Client: The target is a BolA family transcriptional regulator from Pseudomonadota: MIDPEQIKGWIAESLACDHVQVDGDGHHFEAVIVSPAFRGKSRVQQHQLVYAALGERMRADIHALSMKTFTPEDWQQAGRG

The starting antibody Fv, with heavy (HC) and light (LC) chains each numbered sequentially, is: VH: QVQLTESGPGLVAPSQSLSITCTVSGFSLSKYEMHWVRQPPGKGLEWLVVITKKGKTYYNSALKSRLSISKDNSKSQVFLKMNSLQTDDTAMYYCARLWLSSYWGQGTTLTVSS VL: DIELTQSPATLSVTPGDSVSLSCRASQSVGIKLHWYQQKSHESPRLLIKYADWRSSGIPSRFSGSGSGTDFTLSINSVETEDFGMYFCQQSSYTRYTFGGGTKLEIK

Predicted starting complex, target first:
Amino acid sequence: MIDPEQIKGWIAESLACDHVQVDGDGHHFEAVIVSPAFRGKSRVQQHQLVYAALGERMRADIHALSMKTFTPEDWQQAGRG
Amino acid sequence: QVQLTESGPGLVAPSQSLSITCTVSGFSLSKYEMHWVRQPPGKGLEWLVVITKKGKTYYNSALKSRLSISKDNSKSQVFLKMNSLQTDDTAMYYCARLWLSSYWGQGTTLTVSS
Amino acid sequence: DIELTQSPATLSVTPGDSVSLSCRASQSVGIKLHWYQQKSHESPRLLIKYADWRSSGIPSRFSGSGSGTDFTLSINSVETEDFGMYFCQQSSYTRYTFGGGTKLEIK
């Protein structure tokens, strides 16, 4: 059974990220990914970068993944450290 | 299966202190931040406090002088304390895990009455 | 602190109607605005996160939009189980806040 922390690690290995948050029940996973690599890209292109970072794991290990992607500029969280 | 359960005193006299415990199961407090939220009867939700997975705390600014939060990861418990209770502190008190998925306890009622 | 103002305070509708609920923030919260449903005698239930991202298990008739200070929750073809309270909540700042709520009730 895939741990959300493993998915987080797999994304961060191949994609430069300011933040990655992953949650899930072993079958359906949700992720927030913040990366400068998303600048100037459409939502579809941003998701494709995440799928590329996961590679074979997207087919073999991850059954369902819903995501929200952000540039660092779009991702602002005041006062939390 | 994620579960959160609040337990508290129910009825407290004015000027006394509140102590409420949230017991969690199905996840580790070392991996998730925990929140307290209250709701006075017939009114809206008021956020009170968060304790982060590493133990940092952030409080509602209007209440920070009266609130404290702590946790015991090994017992899977989060503790809320509030001093100098007044009748307008009467509310349902919830603990909640507010992450990508949202989990709330059933709440525990506090009545502050002389 | 960030105030969230919800309008209208009450919506009275017939099942099958489509409705929009408004949430306005006193300062920009970006897209870190979330919507909850609360039915009588129940704990709140997360519907929409990050302005437009439906939570797992939420029917597609619920949708969200907006950014910055103005946000909308839309319910397409209201069903009888949808009546109750709706709250917006921001997580853009360390201290979270909730809106005052909108009551959705049967006409």

Consultant: All structures and binding effects here are computed, not measured.

Client: Would a mutant with HC Y32->I and LC W53->P be preferred over the starting design?

Consultant: No, the start is predicted to bind far better. HC Y32 hydrogen-bonds to target D23, while LC W53 lies against target E30, S66, M67 and K68 and hydrogen-bonds to S66. Isoleucine lacks the hydroxyl and proline the broad ring. The mutant has no reliable pose, and either substitution could be responsible.

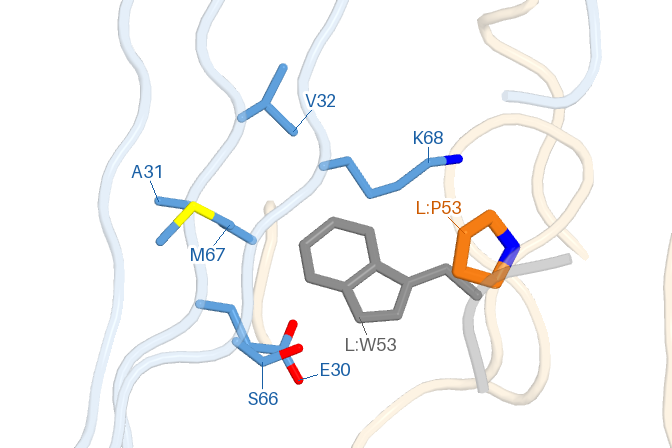
LC W53->P near target E30 and S66 to K68, with the old side chain gray, the new one orange and target residues blue. Each close-up shows one of several predicted models, with close polar atoms joined by dashes; the discussion ignores those that don't recur across predictions.

Client: Should LC Y50->V with LC D52->Y keep, gain or lose binding?

Consultant: It is predicted to lose a great deal. LC Y50 rests on target V32, K68, F70 and W75, and LC D52 forms salt bridges with target R43 and K68. No dependable pose emerges. Shortening one side chain while removing its neighbour's negative charge may cost too much together.

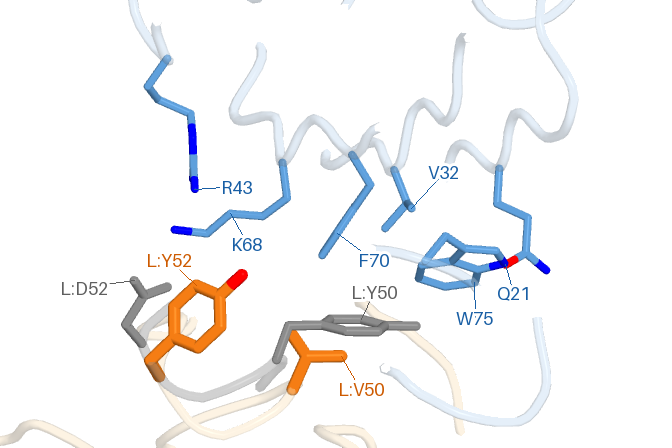
LC Y50->V and D52->Y near target V32, R43, K68, F70 and W75.

Client: How is binding affected by LC Y50->L with LC S92->D?

Consultant: Hardly at all, in the prediction, although the pose shifts. LC L50 only grazes target V32. LC D92 trades serine's backbone hydrogen bond with target A78 for contact with G79 and R80, including a bond to the R80 backbone. HC E33 loses its salt bridge to target R80, while LC I31 picks up target A78. Gains and losses seem to cancel, so the start remains the incumbent.

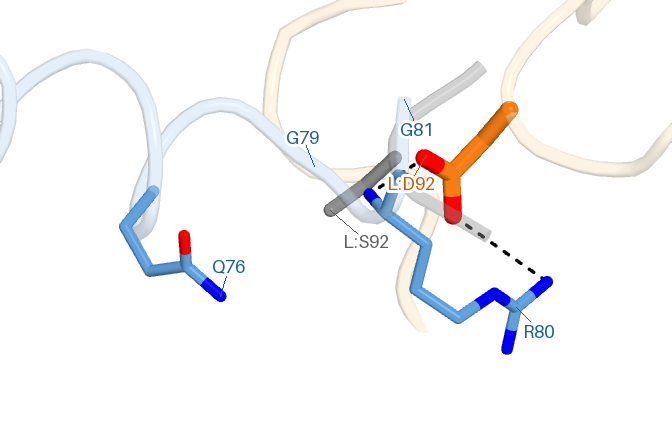
LC S92->D near target Q76, G79 and R80.

Client: Were the binder to carry HC L100->Y and LC Y50->F, how would it fare?

Consultant: It is expected to fare far worse than the incumbent, with no credible pose. HC L100 sits on target strand residues Q21 to D23 and E30 to V32, where tyrosine may be too large. LC F50 keeps its ring and drops only the hydroxyl, which makes crowding at HC 100 my suspicion, though the pair cannot establish it.

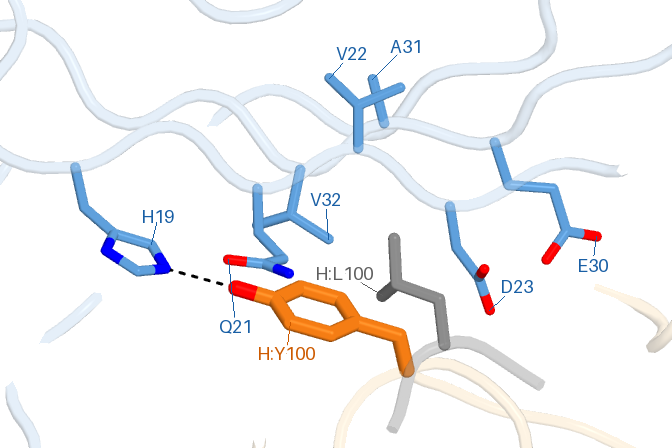
HC L100->Y near target Q21 to D23 and E30 to V32.

Client: Does LC S92->L give the target a stronger partner?

Consultant: No, a much weaker one is predicted. LC S92 bonds backbone to backbone with target A78, and the mutant cannot be placed with confidence. Leucine could in principle make the same bond, so the contacts do not explain the loss.

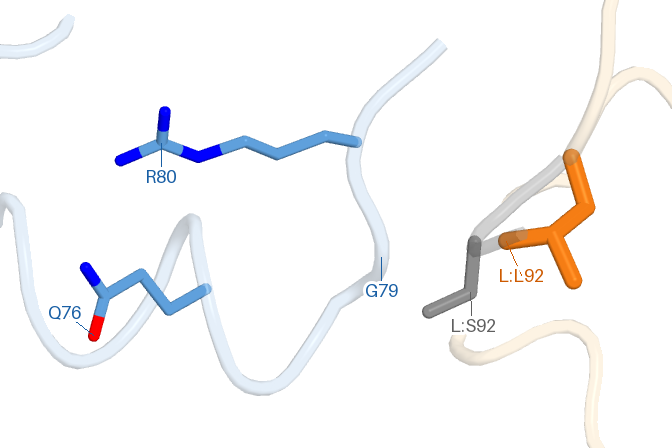
LC S92->L near target Q76, G79 and R80.

Client: Is LC W53->Q with LC T94->Y a gain or a loss?

Consultant: A large predicted loss, without a trustworthy pose. Glutamine removes the aromatic face covering target S66 to K68. LC T94 hydrogen-bonds to the backbone of target A78 and G79 and nestles against G79 and R80, a close fit that tyrosine may be unable to copy. Their effects cannot be separated.

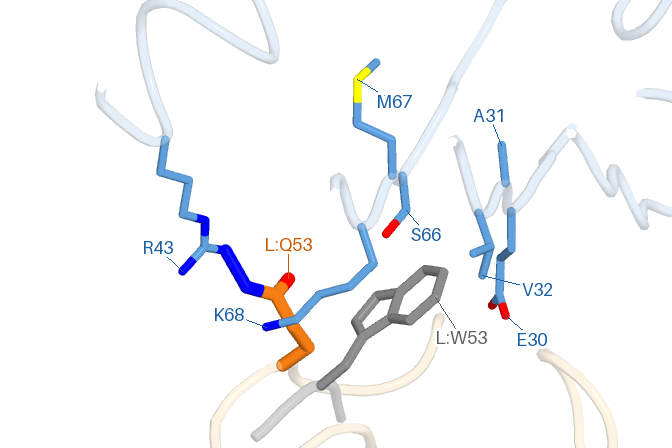
LC W53->Q near target E30, V32 and S66 to K68.

Client: Would LC K32->M with LC W53->D be preferred over the incumbent?

Consultant: No, the incumbent is predicted to bind far better, and the mutant finds no convincing pose. LC K32 lies along target W75 to Q77 and donates a hydrogen bond to the Q76 backbone, which methionine's side chain cannot do. Aspartate puts a negative charge near target E30. Each mutant lacking an aromatic at LC 53 has fared badly, though always with a second substitution.

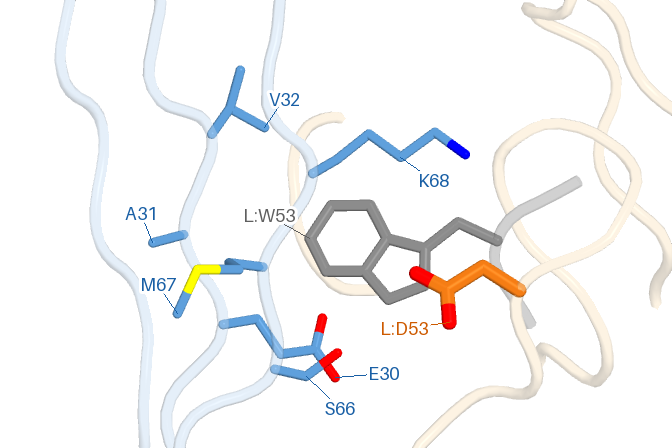
LC W53->D near target E30, V32 and S66 to K68.

Client: Should HC S101->R keep, gain or lose binding?

Consultant: It is predicted to gain. The serine, in CDR-H3, scarcely reaches target D23 and E30. Arginine extends along target D23 to D25, forms salt bridges with D25 and E30, and hydrogen-bonds to the H28 backbone, while its own backbone bonds to D23. Filling this underused surface plausibly outweighs the lost contacts of LC Y50 with target F70 and LC S92 with target A78. This mutant becomes the incumbent.

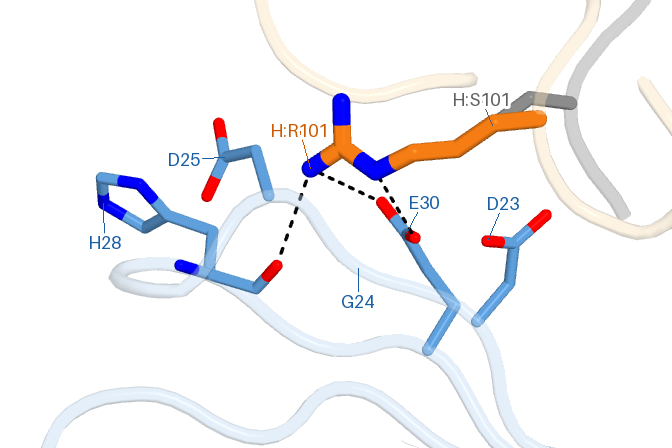
HC S101->R near target D23 to D25, H28 and E30.

Client: How is binding affected by LC K32->M on its own?

Consultant: Not appreciably, by prediction. In this incumbent, LC K32 touches target W75 and A78 to R80 and hydrogen-bonds to the G79 and R80 backbone. Methionine keeps the packing without those bonds, so the charge seems dispensable. That casts suspicion on LC W53->D in the earlier pair, although the background differs. The incumbent stays.

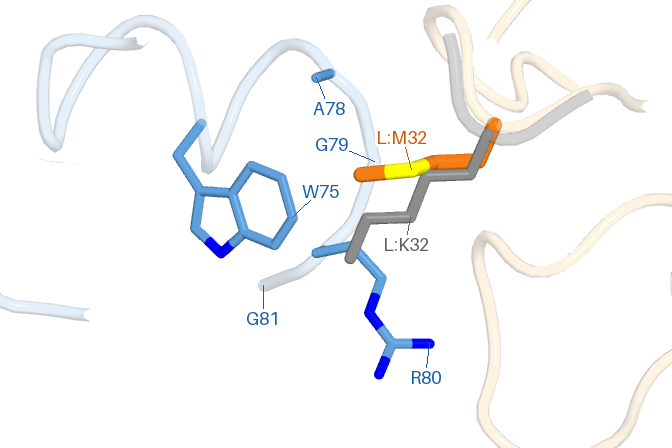
LC K32->M near target W75 and A78 to R80.

Client: Were the binder to carry HC L100->G, how would it fare?

Consultant: Worse than the incumbent, the prediction says. Leucine's broad hold on the target strands dwindles to a brush with D23 and E30. The pose shifts, and HC R101 stops packing against target D23 and G24. New contacts from HC V50 and Y58 to target R80 apparently cannot make up for the missing side chain.

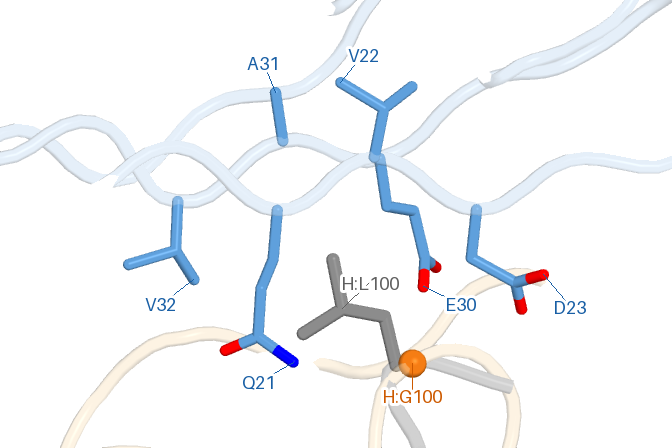
HC L100->G near target Q21 to D23 and E30 to V32.

Client: Does HC L100->I give the target a stronger partner?

Consultant: No, an equivalent one is predicted. Isoleucine covers the same target residues as leucine, Q21 to D23 and E30 to V32. The site seems to suit a medium-sized aliphatic side chain with either branching. The incumbent keeps leucine.

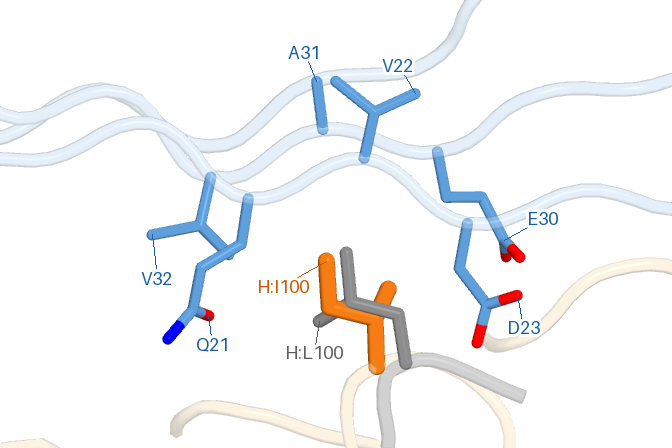
HC L100->I near target Q21 to D23 and E30 to V32.

Client: Is LC S92->I a gain or a loss?

Consultant: Seemingly neither; it computes as a wash and is not carried forward. Serine now has only glancing contact with target G79 and R80. Isoleucine leans on target A78, while LC K32 loses its packing on target G79. Bulk alone is therefore a poor explanation for leucine's earlier result, and branching or the changed background may matter.

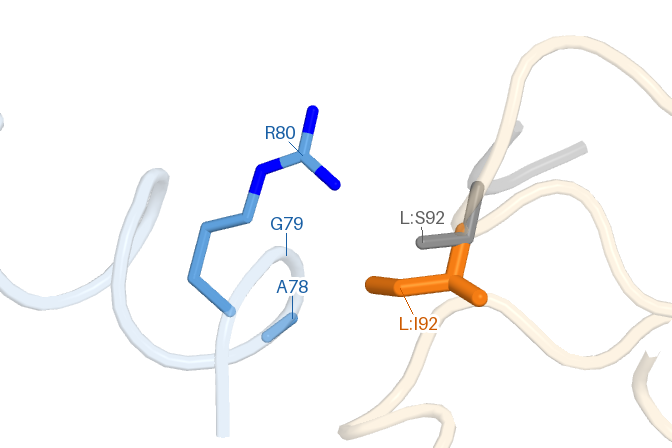
LC S92->I near target A78 to R80.

Client: Would LC K32->H be preferred over the incumbent?

Consultant: Yes, it is predicted to bind better. Where lysine reaches toward the backbone of target G79 and R80, histidine bonds to the W75 backbone and packs against W75 and Q77. LC I31 also meets target W75, LC S91 bonds to target Q77, and LC S92 regains its backbone bond with target A78. A compact polar ring may seat this stretch of the target more snugly. This is the new incumbent.

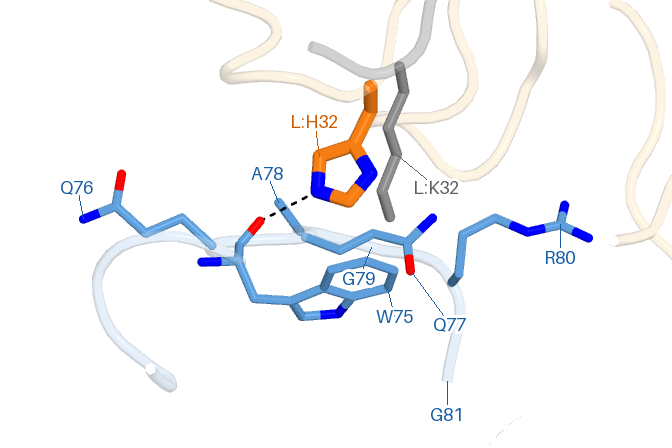
LC K32->H near target W75 to R80.

Client: Should LC W53->F with LC S92->A keep, gain or lose binding?

Consultant: It is predicted to gain, and both substitutions carry forward. Phenylalanine still covers target V32 and S66 to K68, giving up contact with E30 and the hydrogen bond to S66. The aromatic face thus seems to matter more than that bond. LC A92 keeps the backbone bond with target A78 and adds another with G79. Neither substitution can be credited alone.

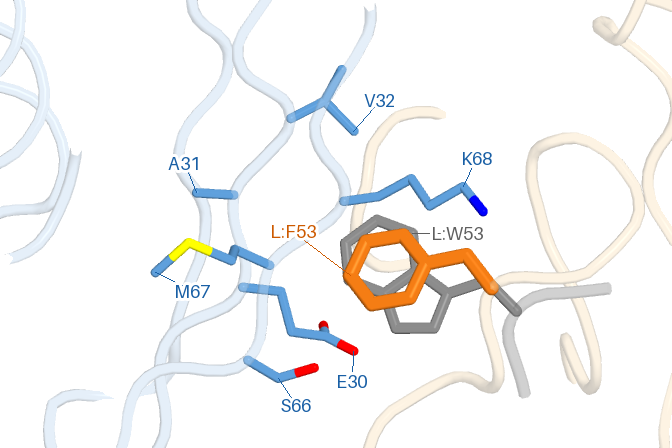
LC W53->F near target E30, V32 and S66 to K68.

Client: How is binding affected by HC R101->Y with LC I31->E?

Consultant: Positively, according to the prediction. HC Y101 gives up the salt bridges to target D25 and E30 but packs against both, and keeps the hydrogen bonds to D23 and the H28 backbone. Reach and hydrogen bonding may count for more here than charge. LC E31, in CDR-L1, keeps isoleucine's contact with target F70, loses W75 and gains a salt bridge to K68. Both are kept, though their shares of the gain are unknown.

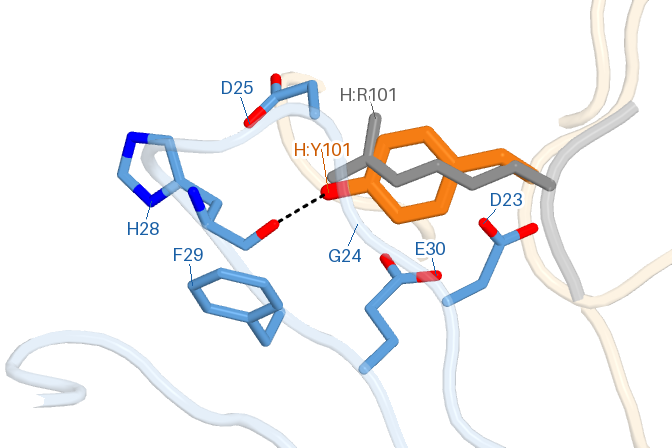
HC R101->Y near target D23 to D25, H28 and E30.

Client: Which design comes out best overall?

Consultant: That last mutant, which differs from the start by HC S101->Y and LC I31->E, K32->H, W53->F and S92->A. It has a confidently modelled interface and is predicted to bind far better than the start.

Its sequence is: VH: QVQLTESGPGLVAPSQSLSITCTVSGFSLSKYEMHWVRQPPGKGLEWLVVITKKGKTYYNSALKSRLSISKDNSKSQVFLKMNSLQTDDTAMYYCARLWLYSYWGQGTTLTVSS VL: DIELTQSPATLSVTPGDSVSLSCRASQSVGEHLHWYQQKSHESPRLLIKYADFRSSGIPSRFSGSGSGTDFTLSINSVETEDFGMYFCQQSAYTRYTFGGGTKLEIK

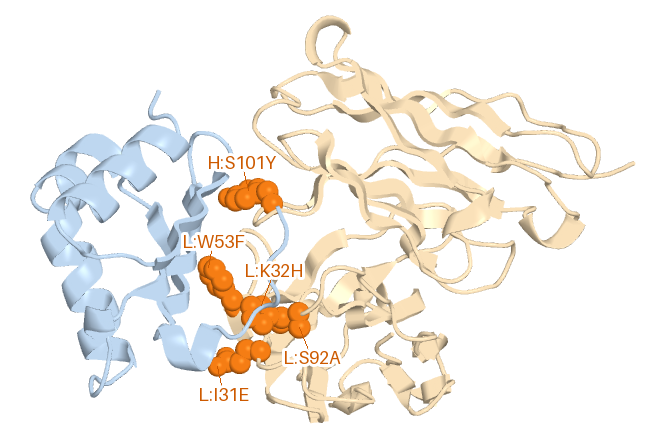
The final complex, with the target pale blue, the binder pale orange and side chains that differ from the start as orange spheres.

Client: What does this target want from a binder?

Consultant: On the target's strands, the predictions favor leucine or isoleucine at HC 100, and a long hydrogen-bonding side chain at HC 101, tyrosine or arginine, reaching target D23 to H28. They favor an aromatic at LC 53 over target S66 to K68, beside LC Y50, with acids at LC 31 and 52 facing target K68. Along target W75 to R80, the favored design has histidine at LC 32 and alanine at LC 92 bonding to the backbone. It also retains the salt bridges from HC E33, HC R97 and LC K49 to target R80, D23 and E30, respectively, though these are never tested directly.

The predictions argue against glycine at HC 100 and, at least in the starting background, leucine at LC 92. Less certainly, since the evidence comes from paired substitutions, they discourage a non-aromatic at LC 53, valine at LC 50, isoleucine at HC 32, and tyrosine at HC 100, LC 52 or LC 94.